Editing a two-helix minibinder against a Paenibacillus lipoprotein

The surface covered by the binder had two parts: a long helix bearing leucines among charged side chains, and a sheet of strands edged by loops. It belonged to a SmpA/OmlA domain-containing lipoprotein from Paenibacillus, and the 63-residue binder lay against it as a pair of helices. All structures and outcomes here reflect a computational model's view of the interface, not laboratory measurements.

Target sequence: MSLLTLSACGSSGPTQADFDSLQERVAGLEQQLAAKEQELEELKSTVVAINQAGGSVDASAPSDNGPADKGDDVRITFDQYQQIVIGMTYDEVKNIVGGDGSALSETADMIVYSYYGAGDTGANAILSFNKGKLLSKAQAGLE

Starting binder: SSSSSLSALKAELKTIKKNLEETKKDLIKFVKDASGKLKKEGKKLIKKTDALIAKTQKLIAAV

Here is the predicted structure of the unmutated complex.
């Protein structure tokens, strides 16, 4: 039983308890997501999970304009992230951020890129393209 | 009817995405200050969180 840390409320070194708490948050959200995925399947009577995790839709799908590897060593800023608009093409996004993203996931119709961000380790933007157009964006930690 | 139900589901997926982003922000802070094994594990959890965000975005697109 490790010593109780007095809670790394942001300024102390982190503990195993801090990690366990974060891990539980991720696991809870993963379960919520799985429940919503199932709910969507029921509502549509369709296979929403075209991208079943682990069902490897091969990377032979077109990552048309982006490499399937780690992109350039650009650091996307929050200002650049704000300039990125749903509906943009990969090339338009590349012009804003100044380089290629790293592919996280590929399916027949979708590719998801990660762009390292300005900020601490792990800061990034995650951009989903469907049929070559930006469909969704997310960020954490961008400066 | 299905339009209304899908709209509610889409909103719930966006909430999950937002919560994942917040959790990742905390993970980034954790990793910044961590060392050794905890730092390594934190980086792995960040990668898992990125995968979950990507999946959430794919589900939002499917609605």
């Amino acid at each position: 039983m490790s010593l109780l840390t007095l809670s790394a409320c942001g300024s102390s070194g982190p503990t195993q308890a801090d990690f366990d708490s974060l891990q539980e948050r991720v696991a809870g959200l993963e379960q919520q997501l799985a429940a919503k995925e199932q709910e969507l399947e029921e509502l549509k009577s369709t296979v929403v999970a075209i991208n079943q995790a682990g069902g490897s839709v091969d990377a032979s799908a077109p990552s048309d304009n982006g490499p399937a590897d780690k992109g350039d060593d650009v650091r996307i800023t929050f200002d650049q992230y704000q300039q990125i608009v749903i509906g943009m093409t990969y090339d338009e996004v590349k012009n804003i951020v100044g380089g290629d993203g790293s592919a996280l996931s590929e399916t027949a119709d979708m590719i998801v890129y990660s762009y390292y961000g300005a900020g601490d380790t792990g800061a990034n933007a995650i951009l989903s393209f469907n049929k070559g157009k930006l469909l969704s964006k997310a960020q954490a930690g961008l400066e | 009817s299905s339009s209304s139900s899908l709209s509610a589901l889409k909103a719930e997926l966006k909430t999950i995405k937002k919560n994942l982003e917040e959790t990742k922000k905390d993970l980034i802070k954790f990793v910044k200050d961590a060392s050794g094994k905890l730092k390594k594990e934190g980086k792995k959890l960040i990668k898992k969180t990125d995968a979950l965000i990507a999946k959430t975005q794919k589900l939002i697109a499917a609605v």

Each candidate was made from the incumbent, the best design up to that point.

The edit L9→M changed a leucine in the binder's first helix that rested against target K36, E39 and L40. Relative to the incumbent, it was predicted to bind about the same. Methionine traded target K36 for L43, apparently an even exchange, and leucine stayed.

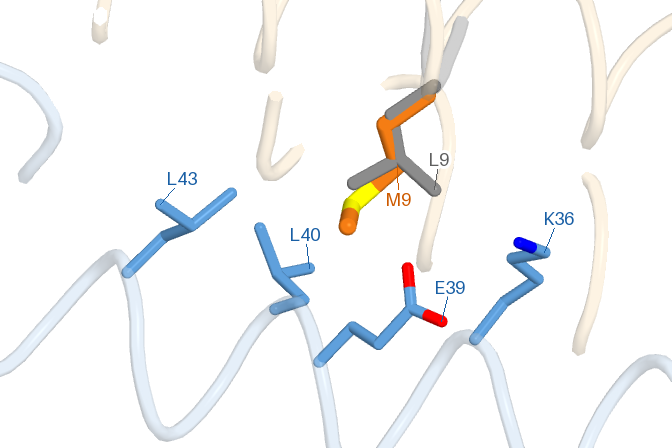
L9→M beside target K36, E39, L40 and L43, with the old side chain gray, the new one orange and target residues blue. Each close-up shows one of several predicted models, with close polar atoms joined by dashes; only those that persist from model to model count as bonds in the text.

In the second helix, Q57→M replaced a glutamine that touched target S136 and hydrogen-bonded to S128 and the A138 backbone. The edit boosted predicted affinity and was carried forward. Methionine lay against target I126, S128, S136 and K137. Covering these strands with a nonpolar chain probably outweighed the lost hydrogen bonds, including one from binder K17.

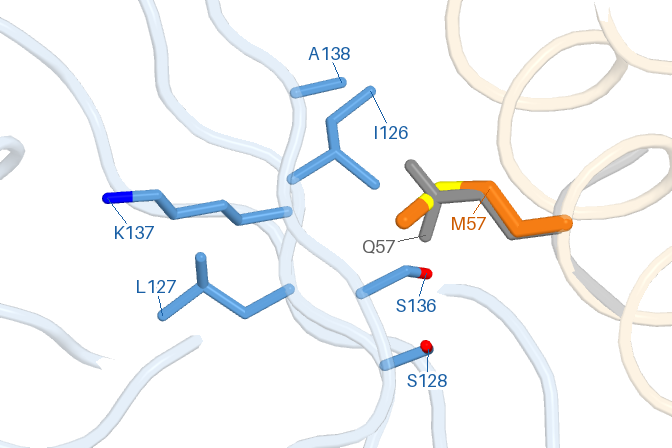
Q57→M with target I126, S128, S136, K137 and A138.

K24→D reversed the charge of a first-helix lysine that touched target A140 and hydrogen-bonded to N124 and the G122 backbone. The predicted effect was an impairment. Aspartate found no stable partner, and binder E21 and I28 lost contacts too. In this setting, the short side chain seemed unable to replace lysine's reach.

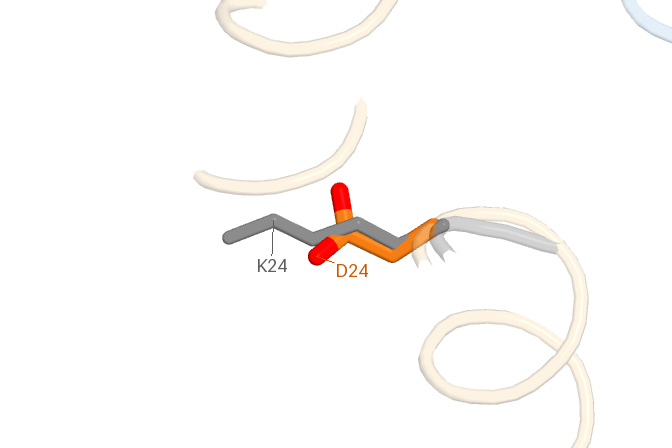
K24→D, with the old binder laid onto the new pose.

S5→M/I28→H altered two first-helix residues, a serine against target L43 and an isoleucine against target G122 and A140. This candidate was expected to bind worse than the incumbent. Methionine kept the serine's contact, while histidine touched target G122 and hydrogen-bonded to the T121 backbone. Binder V31 lost T121, hinting at a disturbed fit along that loop.

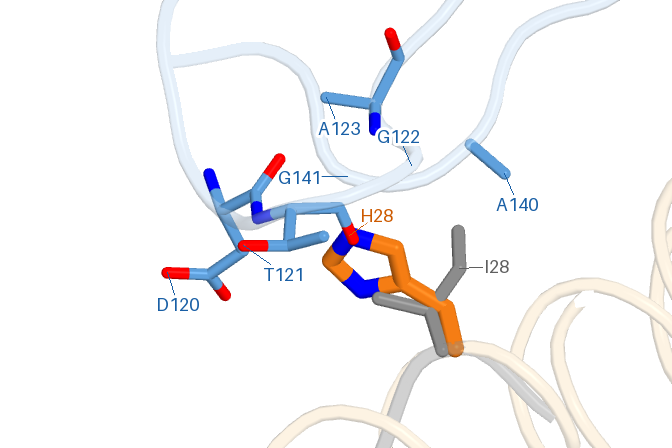
I28→H with target T121, G122 and A140.

L6→K/I28→F changed the same isoleucine and a leucine that also touched target L43. The pair compromised predicted affinity. Lysine still reached L43, and phenylalanine met target T121, A123 and G141, but binder K32 lost its salt bridge to target D120. The ring may have crowded the loop, although either edit could have been responsible.

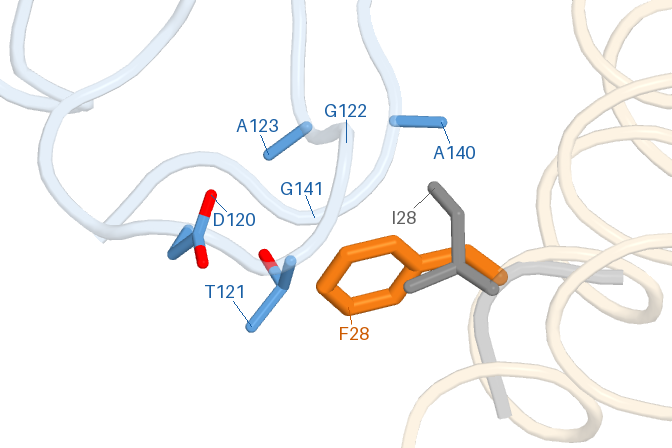
I28→F with target D120, T121, A123 and G141.

E12→D/M57→S/L59→Y replaced a glutamate salt-bridged to target K36, the methionine on the strands, and a leucine against target L33 and E37. The modelled result was weaker binding. Aspartate kept the bridge and tyrosine added a hydrogen bond to target E37, but serine made no lasting contact and the pose shifted. Uncovering the strands was one plausible cost.

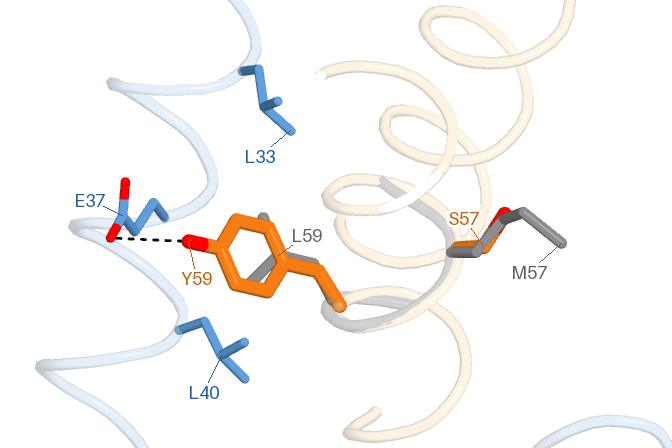
L59→Y and M57→S with target L33, E37 and L40, the old binder laid onto the new pose.

I28→V trimmed one carbon from the isoleucine against target G122 and A140. Relative to the incumbent, it was predicted to bind worse. Valine touched target A123 instead, and the salt bridge to target D120 passed from binder K32 to K43. With these neighbours, valine perhaps fitted the loop less closely.

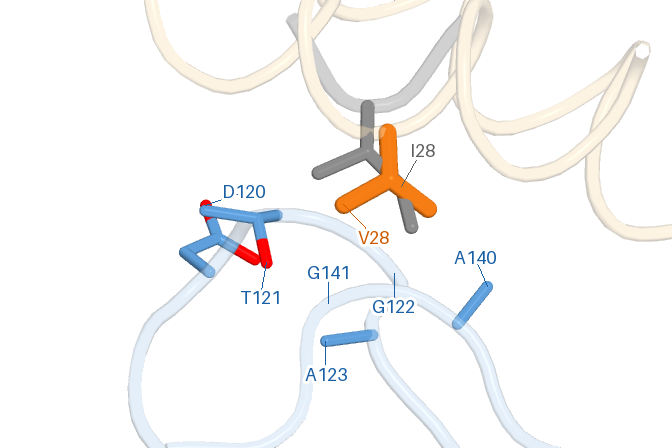
I28→V with target D120, G122, A123 and A140.

S5→A/K58→I changed the serine beside target L43 and a second-helix lysine that hydrogen-bonded to target S105 and touched M110. The edits raised predicted affinity, and both entered the incumbent. Alanine kept the serine's contact, while isoleucine settled against target T107 and V112. A branched hydrocarbon plausibly suited that largely nonpolar patch, though neither edit was tried alone.

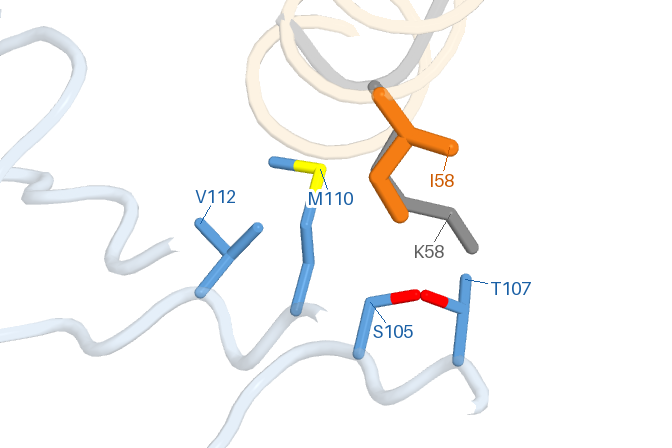
K58→I with target S105, T107, M110 and V112.

L9→W/T23→W replaced the leucine against target K36, E39 and L40 and a first-helix threonine hydrogen-bonded to target R25. The computed outcome was an impairment. Binder W9 added target L43 and a hydrogen bond to the K36 backbone, while binder W23 touched R25 without bonding. Binder A5, I16 and A62 lost contacts, suggesting that the large rings were accommodated at a cost elsewhere.

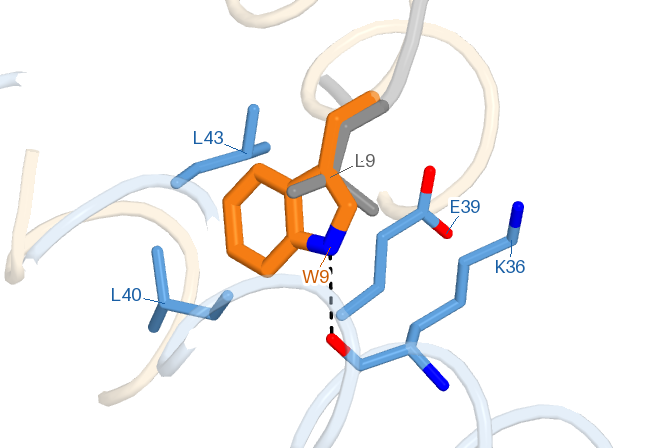
L9→W with target K36, E39, L40 and L43.

Near the binder's C-terminus, I58→G/A62→L changed the isoleucine on target T107 and V112 and an alanine whose backbone hydrogen-bonded to target K44. This candidate was expected to bind far worse than the incumbent. Leucine reached target L40, but glycine only grazed M110, and binder A54 lost target L104 and V112. Glycine offers no side chain and destabilizes helices, which may explain the loosened hold on the sheet.

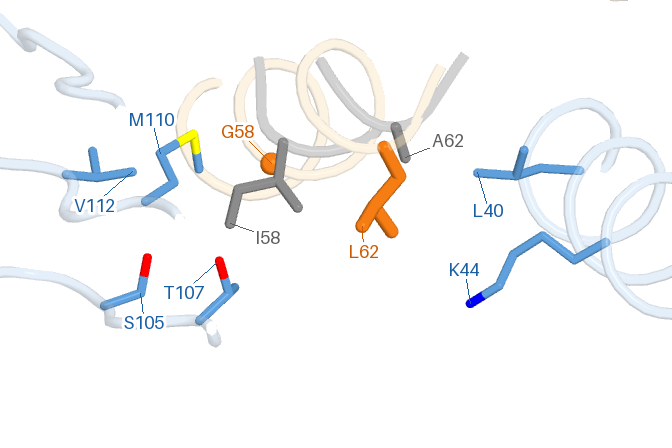
A62→L and I58→G with target L40, K44, T107, M110 and V112.

L13→K/A34→Q/K48→H altered a leucine against target K36, a loop alanine brushing target P14, and a lysine that touched target V26 and paired with E30. Together they lowered predicted affinity. The new lysine still met target K36, glutamine brushed T15, and histidine hydrogen-bonded to E30. Bringing like charges together and giving up a salt bridge could both have contributed.

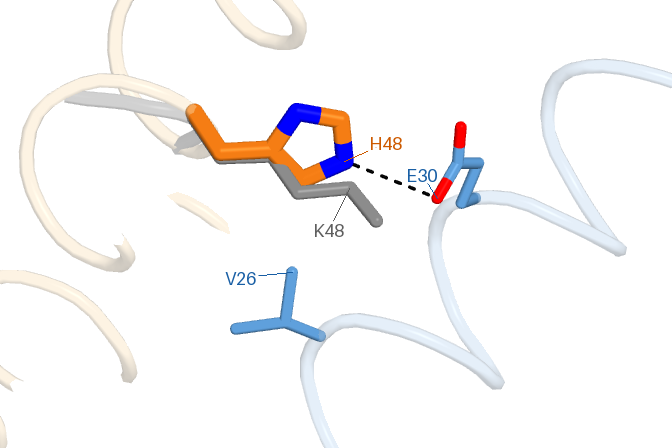
K48→H with target V26 and E30.

D50→N neutralized a second-helix aspartate that hydrogen-bonded to target N124 and touched I126. The prediction was impaired binding. Asparagine kept both interactions, while binder M57 lost target S136 and binder I58 gained target M110. These small changes did not explain the result.

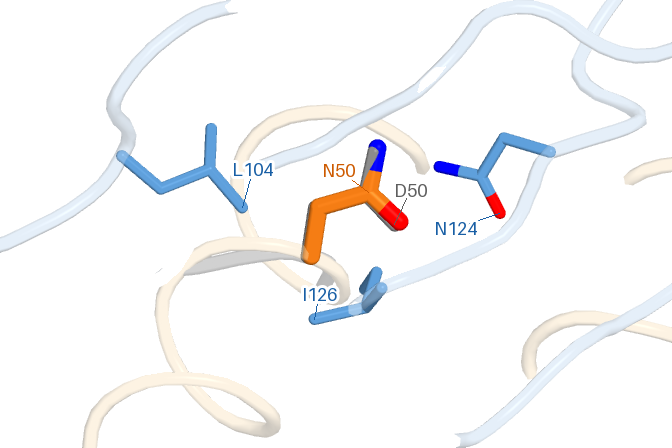
D50→N with target L104, N124 and I126.

T23→V/I28→V/E41→D changed the threonine bonded to target R25, the isoleucine on target G122 and A140, and a second-helix glutamate against target F19. Predicted binding was about the same as for the incumbent, which stayed. Binder V23 touched target R25 and V26, binder V28 moved to target A123, and aspartate kept F19. Since I28→V alone had been unfavorable earlier, other changes may have offset it.

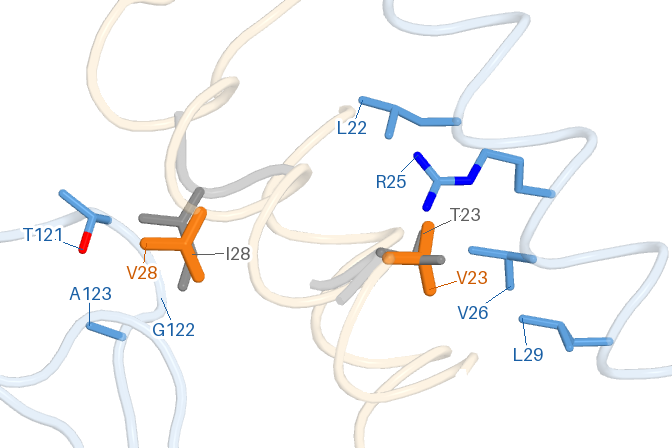
I28→V and T23→V with target R25, V26, G122 and A123.

T23→V/K24→D/I28→V combined the same valine edits with replacement of the lysine bonded to target G122 and N124. The combination boosted predicted affinity and became the incumbent. Binder V23 again met target R25 and V26, aspartate now touched A140, and binder V28 nestled among target T121, A123 and A140. Binder K32 switched its salt bridge from target D120 to E143. K24→D and I28→V had each been setbacks alone in an earlier incumbent, so the shorter side chains probably fitted the loops only in combination.

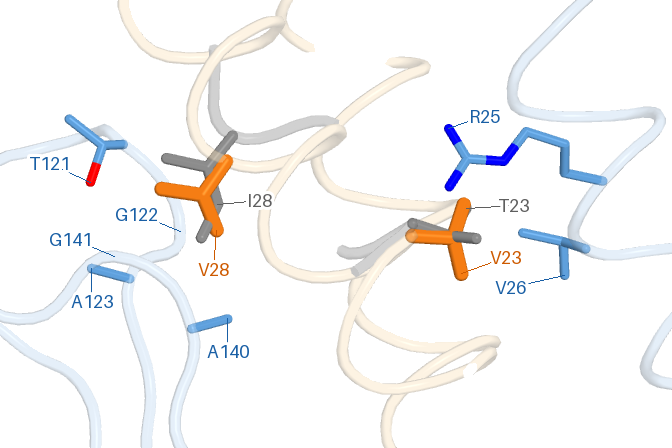
I28→V and T23→V with target R25, V26, T121, A123 and A140.

L38→T replaced a leucine early in the second helix that lay against target T15, Q16 and F19. The predicted effect was a large impairment. Threonine scarcely reached Q16, and binder E21, V23 and D24 lost contacts farther away. The leucine probably anchored this end of the binder in a way that a shorter, more polar residue could not.

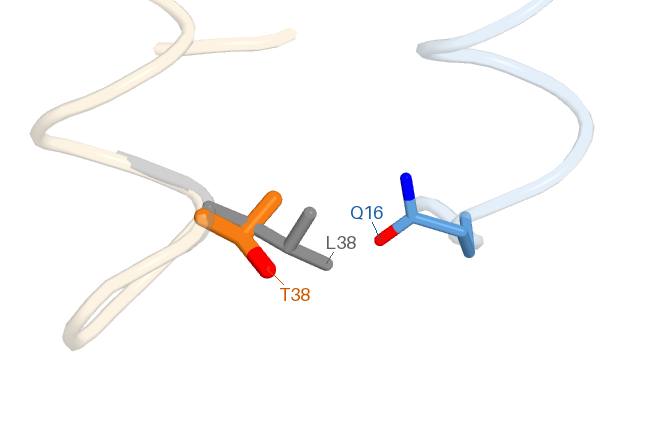
L38→T with target Q16, the old binder laid onto the new pose.

L27→Y/A54→L/I58→M changed a leucine on target L22, an alanine on target L104 and V112, and the isoleucine on target T107, M110 and V112. Relative to the incumbent, it was modelled as binding far worse. Tyrosine hydrogen-bonded to the backbone of target L22 and Q23, and the new leucine met V112 and I126, but methionine held no consistent contact. Added bulk at binder position 54 may have lifted position 58 off the sheet, though no edit was isolated.

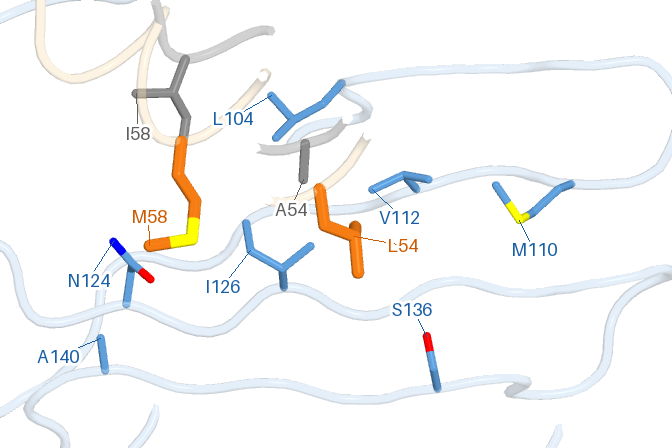
I58→M and A54→L with target L104, M110, V112 and I126.

Along the first helix, L9→Y/E21→D/F30→L replaced the leucine beside target K36, E39 and L40, a glutamate on target A138, and a phenylalanine against target P14, D18, F19 and L22. The edits sharply reduced predicted affinity. Tyrosine added target L43 and a hydrogen bond to the K36 backbone, aspartate lost A138, and the pose shifted. Binder L30 kept the phenylalanine's partners but perhaps filled the space less fully; the three effects could not be separated.

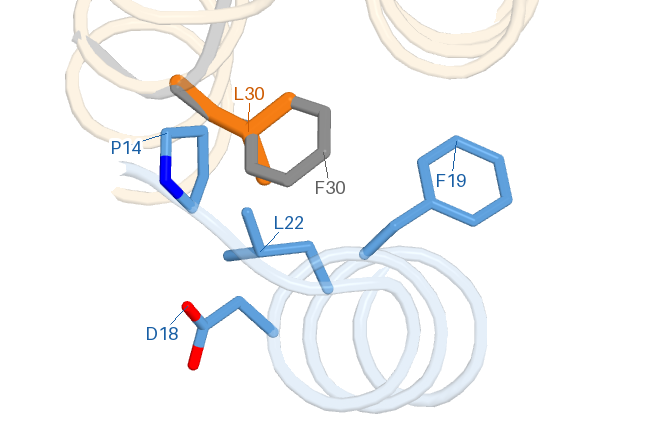
F30→L with target P14, D18, F19 and L22, the old binder laid onto the new pose.

The best design overall carried S5→A/T23→V/K24→D/I28→V/Q57→M/K58→I. It was predicted to bind far better than the start, with a confidently modelled interface.

Final binder: SSSSALSALKAELKTIKKNLEEVDKDLVKFVKDASGKLKKEGKKLIKKTDALIAKTMILIAAV

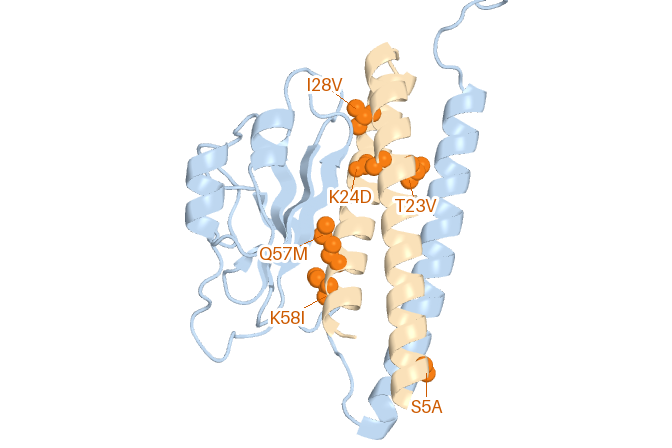
The final complex, with the target pale blue, the binder pale orange and side chains that differ from the start as orange spheres.

On the target's sheet, the predictions favored nonpolar cover: methionine at binder position 57 over target I126 and S128, isoleucine at 58 over target T107, M110 and V112, and probably a small residue at 54. Nearby, binder position 50 did better as aspartate than as asparagine. Along the target's helix, they favored leucine at binder position 38, while the best design also retained binder L9, L27 and F30 and the salt bridge from binder K48 to target E30. Binder V23 on the helix was favored as a set with D24 and V28, which faced target A140 and the adjoining loops.

The changes to avoid were a short polar residue at binder position 38 and shortening 24 or 28 alone. On the less direct evidence of combined edits, the predictions also disfavored rings at 9 or 28 and very small residues at 57 or 58. Extra hydrogen bonds repeatedly failed to rescue candidates that gave up close packing elsewhere.